# Redesigning a Two-Helix Contact Surface on a CheY-like Protein

The target is a CheY-like chemotaxis protein from Rufibacter, and the binder is a 68-residue minibinder. The surface it covers is largely one target helix. At one end lie D13, P14 and T15, where an acid sits beside a small nonpolar residue and a small polar one. F18 and I19 form a greasy middle, and R26 places a positive charge at the far end.

Target sequence: MRKLESILLVDDDPTSLFIAKNIVKRHQVAERIFAAHSGVEAIQLLRSACGKGQDSIICPTLVMVDVRMPDMDGFQFVEAMRALTAPIVPVVAMLSSHDYDRDKKKAKHLGIEAFLQKPLTGESFREFLLSAGLTSGIK

Starting binder sequence: SPFDDAIVEAALRDDDILAVSLVSAFRNGNKELLEKLVKAVRKKGNKDQKEILKDLLDIFKDLEKAKQ

Modelled complex:
């Protein structure tokens, strides 16, 4: 049974990050789950996971990132990530709680594959995986 | 309330509902629902549900400290 190699979850809110981790873990869709509490921390993880050297082990194929984070927001993070991980192009889902419609329009303009409302649920996560073609490990 | 009882029953059948319900109750200050969820998991919860509860209660405690 081959699943996603790894998923990266990025959210500065520890309760939101816990929910996302719990959902991803229980759906058994990835071999590894990385979690970061900021865009900056996430970039450091990606440098280690997606670096050009032999020490790079697993570059995430799916990234789920909160829109609103201090210092580096989710849109800034996605831009930095895309520059760092090329030619690997992870599937990106963004999570938003407040200005959903405005943030969704911006995400669409930037070619972000999915935009979900917080809190993440088992149902919304499964729907996203189906729409993104990432269902091979979902039961 | 009968709404709260239904949420508790659903949470015991679905770990994702349990996690979301605990977080929602905490964020909304719904102490009655939070207490019902905690009691139900302690009495009827499986090992995984008790672990979810423990981890979330630790997070809630840390968040309450940060407000002070």
């Amino acid at each position: 049974m081959r699943k996603l190699e790894s998923i990266l979850l990025v959210d500065d809110d520890p309760t939101s990050l816990f929910i996302a981790k719990n959902i991803v873990k229980r759906h058994q869709v990835a071999e590894r789950i990385f979690a970061a509490h900021s865009g900056v921390e996430a970039i450091q993880l990606l440098r280690s996971a997606c670096g050009k050297g032999q020490d790079s082990i697993i570059c995430p194929t799916l990234v789920m990132v909160d829109v609103r984070m201090p210092d580096m927001d989710g849109f800034q993070f996605v831009e930095a990530m895309r520059a760092l991980t090329a030619p690997i192009v992870p599937v990106v889902a963004m999570l938003s709680s407040h200005d959903y419609d405005r943030d969704k329009k911006k995400a669409k303009h930037l070619g972000i594959e999915a935009f979900l409302q917080k809190p993440l649920t088992g149902e919304s996560f499964r729907e996203f995986l189906l729409s993104a073609g990432l269902t091979s490990g979902i039961k | 309330s009968p709404f709260d009882d239904a949420i508790v029953e659903a949470a015991l059948r679905d770990d994702d509902i349990l996690a979301v319900s605990l977080v929602s109750a905490f964020r909304n200050g719904n102490k009655e629902l939070l207490e019902k969820l905690v009691k139900a998991v302690r009495k009827k919860g499986n090992k995984d549900q008790k672990e979810i509860l423990k981890d979330l209660l630790d997070i809630f405690k840390d968040l309450e400290k940060a407000k002070q």

Two binder helices did the work in the starting design. On helix 2, D15 paired with target R26, V20 and V23 lay against I19, V23 also touched T15, and R27 reached D13 and T15. On helix 4, D48 paired with R26, while I52, D55, L56, I59, F60 and L63 covered F18, P14 and T15. The structures and the outcomes below are all computed, and no experiment has confirmed them. Each variant is compared with the baseline, the best design up to that point.

## R27->L with L63->I

This variant carried two changes in the binder. On helix 2, R27 formed a salt bridge with target D13 and a hydrogen bond to T15. On helix 4, L63 rested against P14. With leucine at 27 and isoleucine at 63, predicted affinity was much lower, and the baseline stayed as it was. The model did not place this variant reliably, so its new contacts cannot be read. Leucine has no charge to offer D13, which probably hurt, but the two changes were made together and their shares cannot be separated.

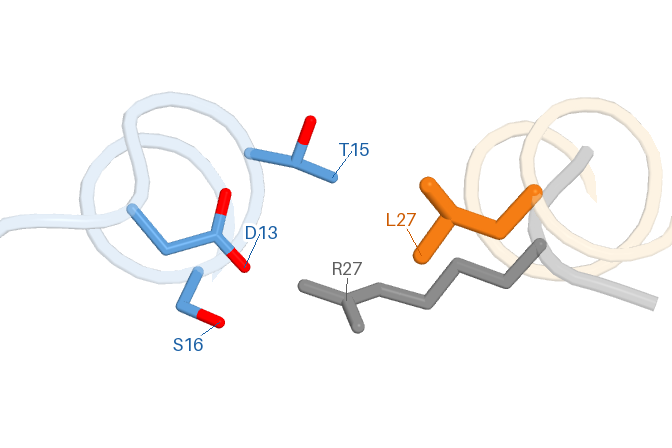
R27->L in close-up, with the old side chain in gray, the new one in orange, and target residues D13, T15 and S16 in blue. In every panel, a dashed line is a polar contact in that particular model; the text follows the consensus of the predictions, so the two can differ.

## V23->N

V23 sat in the middle of helix 2, with its small nonpolar side chain against target T15 and I19. Asparagine is similar in size but polar. The change was predicted to destabilize the complex severely, so the baseline was kept. No dependable position on the target emerged for the variant. A likely reason is that a polar amide is a poor partner for the greasy side chain of I19.

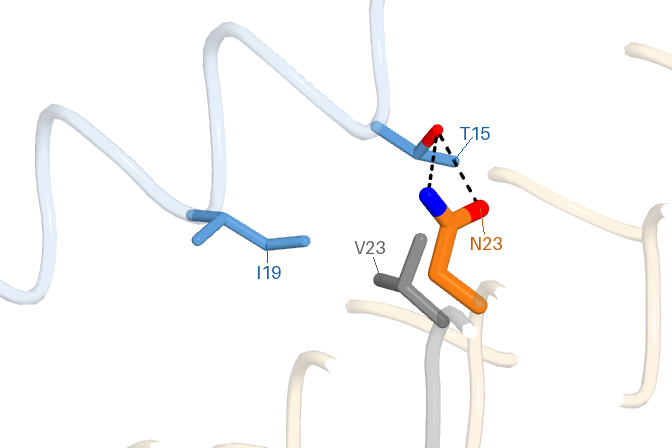
V23->N in close-up, with target residues T15 and I19.

## D15->E with D16->N

Both changes fell on neighboring acids of helix 2. D15 packed against target R26 and formed a salt bridge with it. D16 made only marginal contact with N22, I23, R26, H27 and G122. The variant lengthened the first acid and removed the charge of the second. Predicted affinity was lower, and the baseline did not change. The predicted placement was too uncertain to show what either new residue touched. Losing a negative charge near R26 may have contributed, though the pair does not reveal which change mattered more.

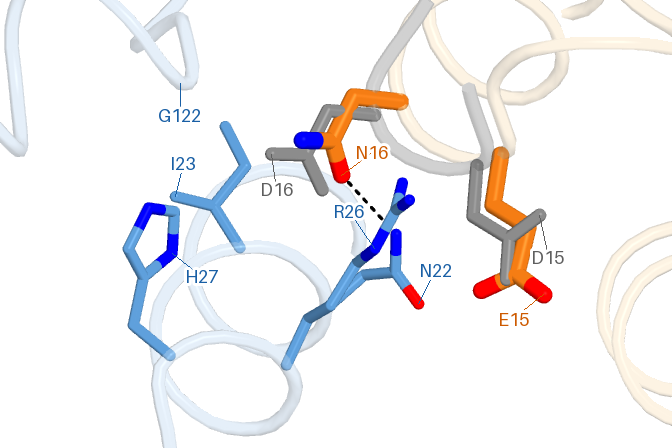
D15->E and D16->N in close-up, with target residues N22, I23, R26, H27 and G122.

## F60->P

F60, on helix 4, laid its aromatic ring against target T15. Proline is smaller, has no aromatic ring, and fits poorly inside a helix. This variant was predicted to bind far more weakly, and the baseline remained in place. Its pose could not be trusted, so no replacement contacts can be described. Both the lost ring and a disturbed helix are plausible causes, and this change alone cannot tell them apart.

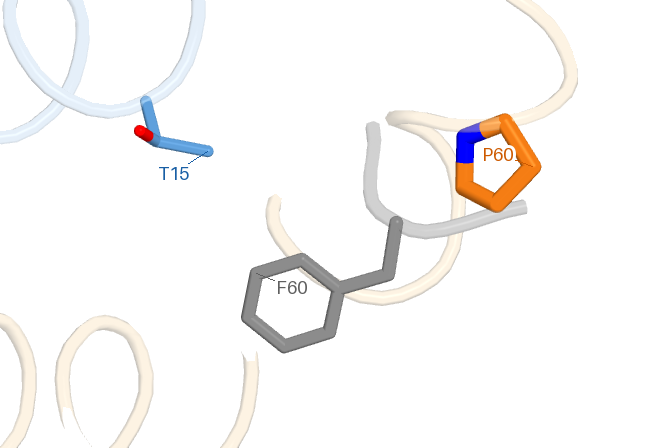
F60->P in close-up, with the variant laid onto the earlier design's pose and target residue T15 shown.

## R27->K

Here the arginine that bridged to target D13 and hydrogen-bonded to T15 was exchanged for lysine, which is also positively charged. Predicted affinity was higher, and K27 was carried forward into the baseline. Lysine kept the salt bridge with D13 but not the hydrogen bond to T15. Keeping the positive charge opposite D13 fits the result, but the listed contacts do not explain why lysine surpassed arginine.

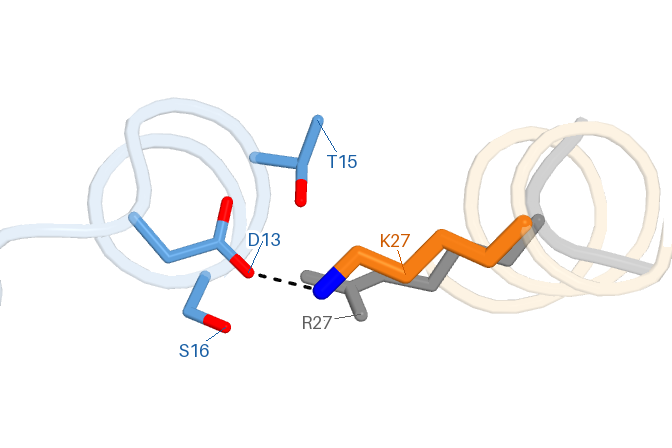
R27->K in close-up, with target residues D13, T15 and S16.

## D55->V

D55 lay on helix 4 against the ring of target F18, with no salt bridge to the target. Valine is close to it in size but nonpolar and uncharged. The complex was predicted to be strongly destabilized, and the baseline was retained. The model gave no trustworthy arrangement for V55. Since valine might have been expected to suit F18, the contacts do not explain the loss; the missing negative charge is one possibility.

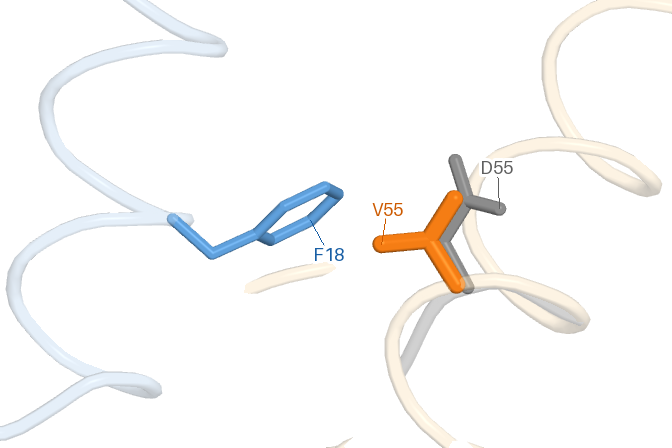
D55->V in close-up, with target residue F18.

## I59->A

I59 filled space on helix 4 between target P14 and F18. Alanine keeps the nonpolar character but cuts the side chain back to a single carbon. Predicted affinity fell by a large margin, leaving the baseline untouched. How the variant would sit on the target stayed unclear. The probable reason is size: alanine is too short to cover both P14 and F18 as isoleucine did.

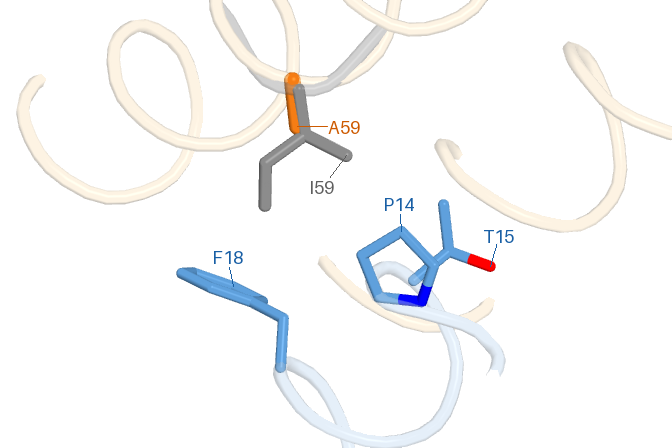
I59->A in close-up, with the variant laid onto the earlier design's pose and target residues P14, T15 and F18 shown.

## F60->V

This variant tried valine at the helix 4 position where F60 met target T15. Valine is nonpolar and, unlike proline, can sit within a helix, but it is much smaller than phenylalanine. The change was predicted to destabilize the complex, and the baseline was kept. V60 had no lasting contact with the target. Elsewhere in the binder, V23 came to rest on F18 and F26 on T15, but these gains did not make up the difference. Valine's smaller size is the likely reason that contact at 60 was lost.

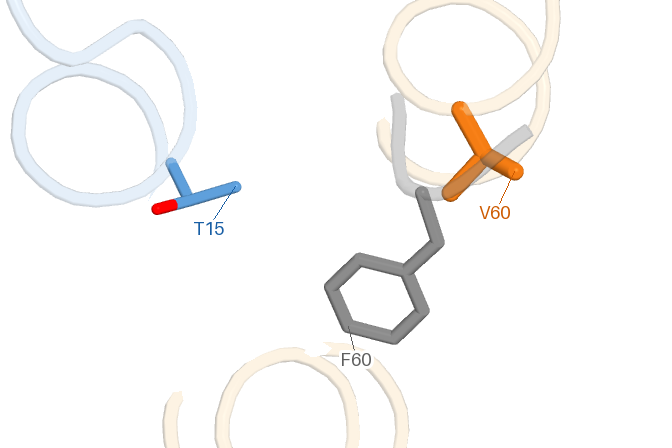
F60->V in close-up, with target residue T15.

## I59->V with L63->K

Two helix 4 residues changed together. I59 packed against target P14 and F18, and L63 against P14. Valine trimmed one carbon from the first, and lysine put a positive charge at the second. Predicted affinity was much lower, so neither change was adopted. The model could not settle on a binding arrangement. A charged group beside nonpolar P14 may have been unwelcome, but the blame cannot be divided between the two changes.

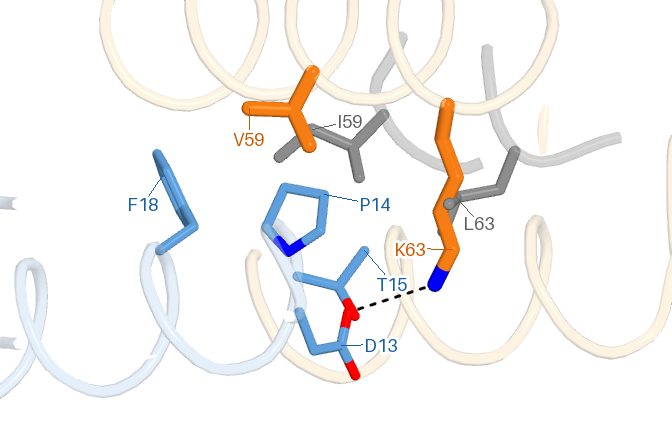
I59->V and L63->K in close-up, with target residues D13, P14, T15 and F18.

## D16->E with D48->E

Each change lengthened an acid without altering its charge. In the baseline that now carried K27, D16 on helix 2 formed a salt bridge with target R26, while D48 on helix 4 no longer held a steady contact with the target. The paired variant was predicted to stabilize the complex, and both glutamates joined the baseline. E16 kept the bridge to R26, packed against I23, and hydrogen-bonded to the backbone of G122. E48 still made no steady contact, and D15 lost its packing against R26. The longer reach of E16 is a reasonable explanation, although D48->E was never separated from it.

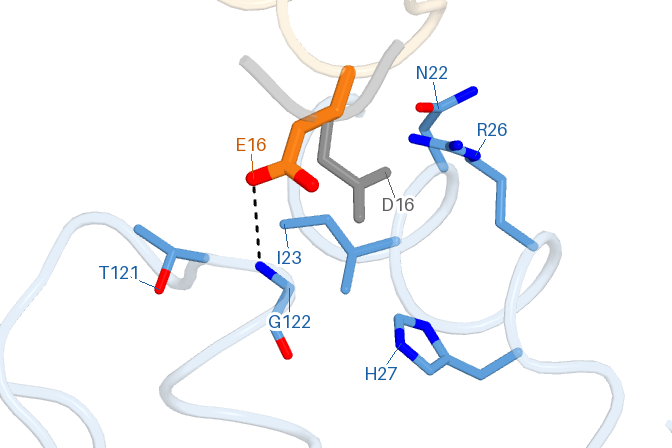
D16->E in close-up, with target residues N22, I23, R26, H27, T121 and G122.

## V23->I

V23 still packed against target T15 and I19 from helix 2. Isoleucine added one carbon to the same branched, nonpolar shape. Predicted affinity dropped sharply, and valine stayed in the baseline. I23 touched the same two residues, T15 and I19, but the nearby V20 lost its packing on I19. The extra bulk may have crowded the helices, though the contacts only hint at so large a drop.

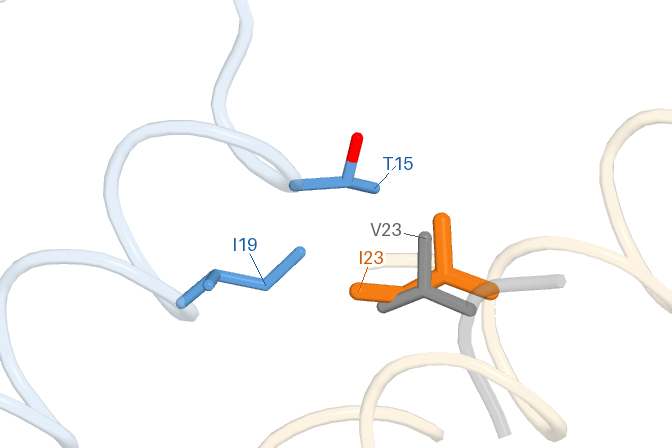
V23->I in close-up, with target residues T15 and I19.

## L56->I

L56 packed on target F18 from helix 4. Isoleucine has the same number of carbons but branches closer to the backbone. This change was predicted to destabilize the complex severely, and the baseline kept its leucine. I56 still packed on F18, and A19 gained contacts with F18 and N22, but D55 lost its contact with F18. Size and polarity were unchanged, so side-chain shape is the likelier cause.

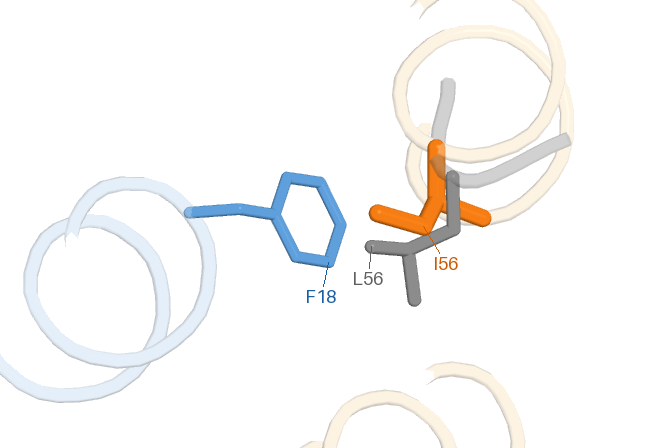
L56->I in close-up, with target residue F18.

## A19->M

A19 faced the target from helix 2 but was too short to do more than graze F18 and N22. Methionine is long, flexible and nonpolar. Predicted affinity was higher, and M19 entered the baseline. It packed against F18, I19 and N22, and D15 regained both its packing and its salt bridge with R26. In exchange, E16 lost its salt bridge with R26, and V20 lost its packing on I19. The added nonpolar reach over F18 and I19 probably outweighed those losses.

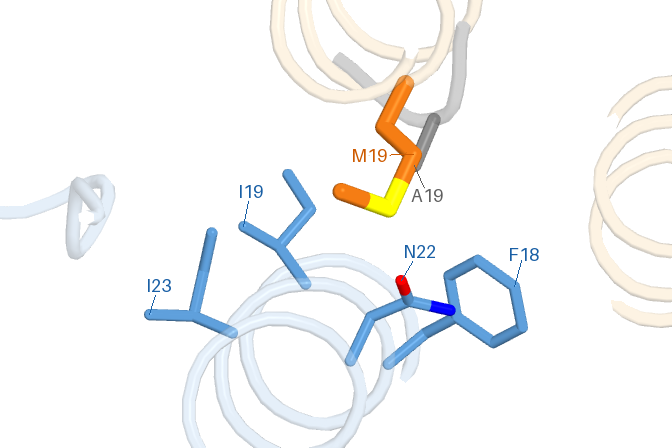
A19->M in close-up, with target residues F18, I19, N22 and I23.

## V23->L

Leucine was placed at the helix 2 position where V23 touched target T15 and I19. It is nonpolar like valine, but longer. The variant was predicted to bind much more weakly, so V23 remained. L23 kept T15 but lost I19, and F60 on helix 4 lost its contact with T15. The longer side chain probably fitted poorly in the space valine occupied.

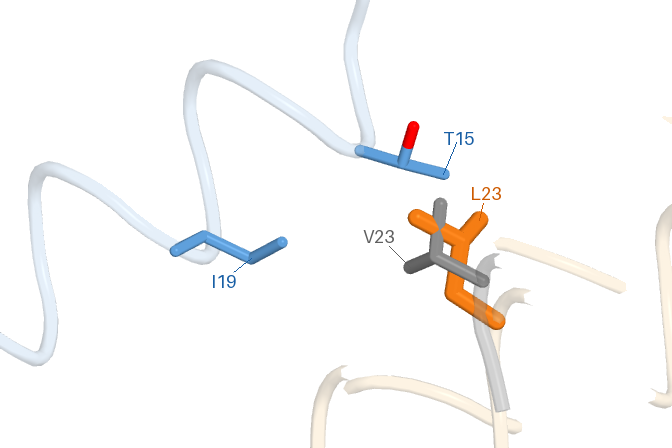
V23->L in close-up, with target residues T15 and I19.

## K27->H

K27 held the salt bridge with target D13 near the end of helix 2. Histidine is shorter in reach, aromatic, and often uncharged at neutral pH. Predicted affinity was essentially unchanged, and lysine was kept. H27 gave up the salt bridge and formed a hydrogen bond to T15 instead. One polar contact may have roughly compensated for the other.

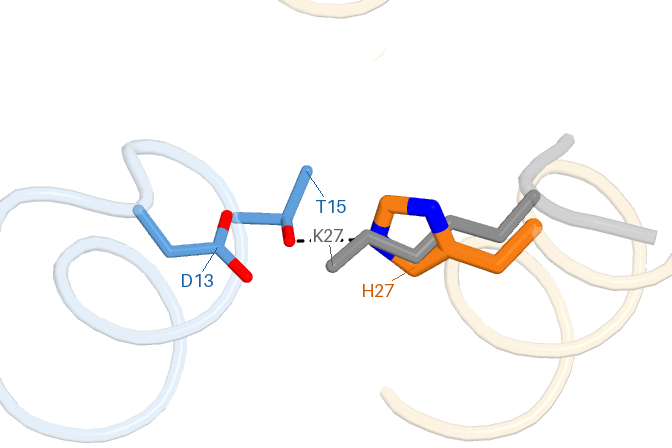
K27->H in close-up, with target residues D13 and T15.

## K47->P

K47 lay toward the start of helix 4 and had no steady contact with the target. Proline removed its positive charge and its flexible chain. The variant was predicted to bind about as well as the baseline, which was left unaltered. P47 did not contact the target either. Distance from the interface is the simplest explanation for the small effect.

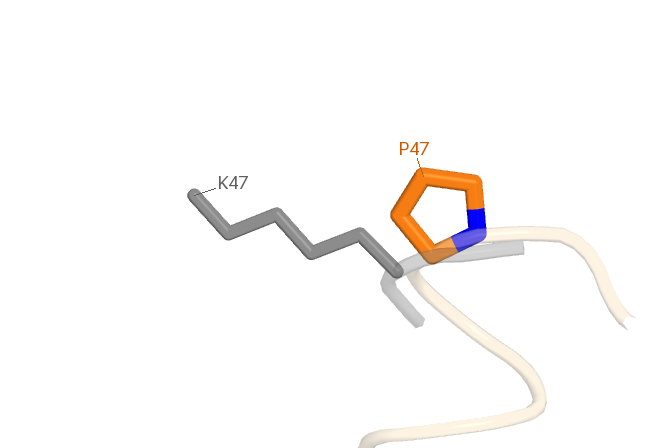
K47->P in close-up, with no target residue near enough to be drawn.

## M19->G

In this variant the methionine that packed on target F18, I19 and N22 gave way to glycine, which has no side chain beyond a hydrogen. The complex was predicted to be strongly destabilized, and M19 stayed. G19 only brushed I19. E16 gained contact with T121 and V20 returned to I19, but D15 lost both its packing and its salt bridge with R26. Loss of the nonpolar side chain is the likely main cause, and glycine may also have loosened the helix.

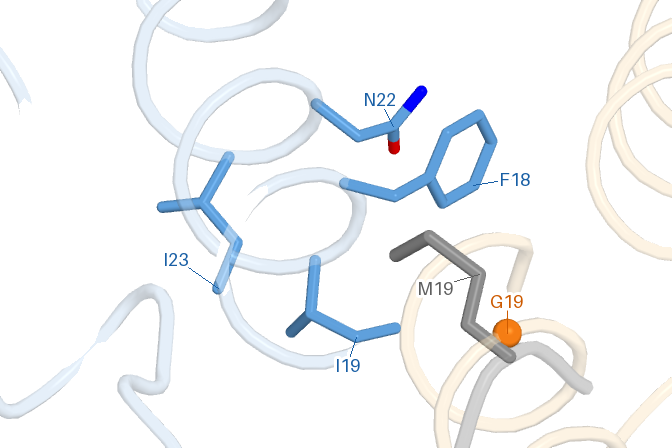
M19->G in close-up, with target residues F18, I19, N22 and I23.

## L63->V

L63 packed against target P14 near the end of helix 4. Valine is nonpolar but one carbon shorter. Predicted affinity was about the same, and the baseline kept leucine. V63 made only slight contact with P14. This suggests that the packing there contributed little to the prediction.

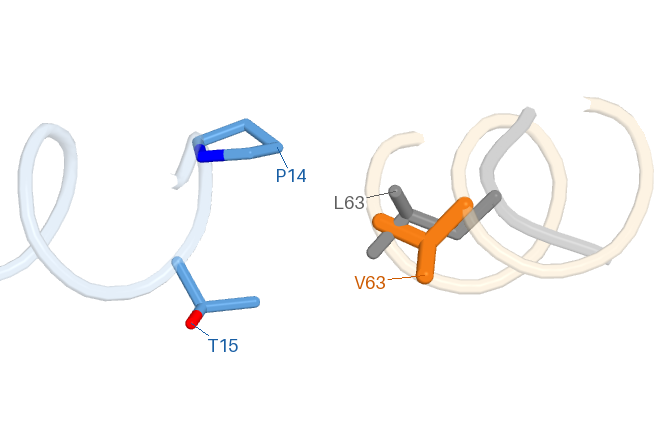
L63->V in close-up, with target residues P14 and T15.

## The final design

The best design carried D16->E, A19->M, R27->K and D48->E, and its predicted affinity was much higher than that of the starting design.

Final binder sequence: SPFDDAIVEAALRDDEILMVSLVSAFKNGNKELLEKLVKAVRKKGNKEQKEILKDLLDIFKDLEKAKQ

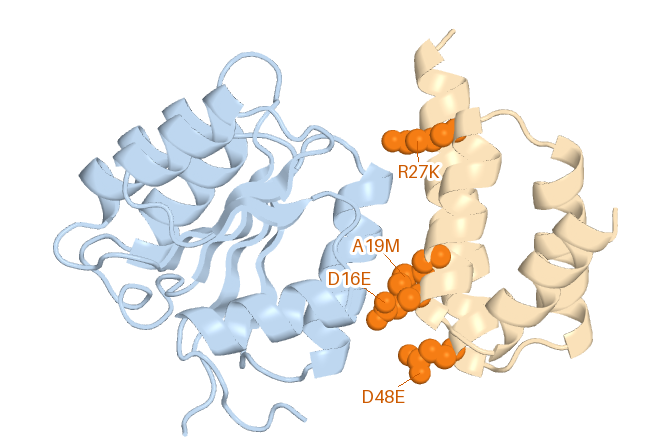
The whole final complex, with the target in pale blue, the binder in pale orange, and the side chains that differ from the start as orange spheres.

## What this target wants from a binder

The predictions favor a nonpolar center flanked by charges. Over target F18 and I19, position 19 calls for a long nonpolar side chain: methionine was favored over both alanine and glycine. Position 23 calls for valine itself, since polar asparagine and the larger isoleucine and leucine all fared much worse.

On helix 4, leucine at 56 and isoleucine at 59 suit F18, with I59 also covering P14. Avoid isoleucine at 56 and alanine at 59; valine at 59 was tried only alongside another change. Position 60 favors phenylalanine against T15, over valine and especially proline. Keep D55 beside F18, although only valine was tested there and the reason is uncertain. I52 also packs on F18 but was never changed.

At the charged ends, acids at 15 and 16 suit the region around R26, and glutamate at 16 can also reach I23 and G122. Its benefit was seen only together with D48->E. Near D13 and T15, position 27 favors lysine, with histidine predicted to be about equal; leucine there fared badly, but in a paired change.

Position 63 tolerates leucine or valine against P14, while lysine remains doubtful because it was not tested alone. Position 47 lies away from the contacts and appears free to vary, at least to proline.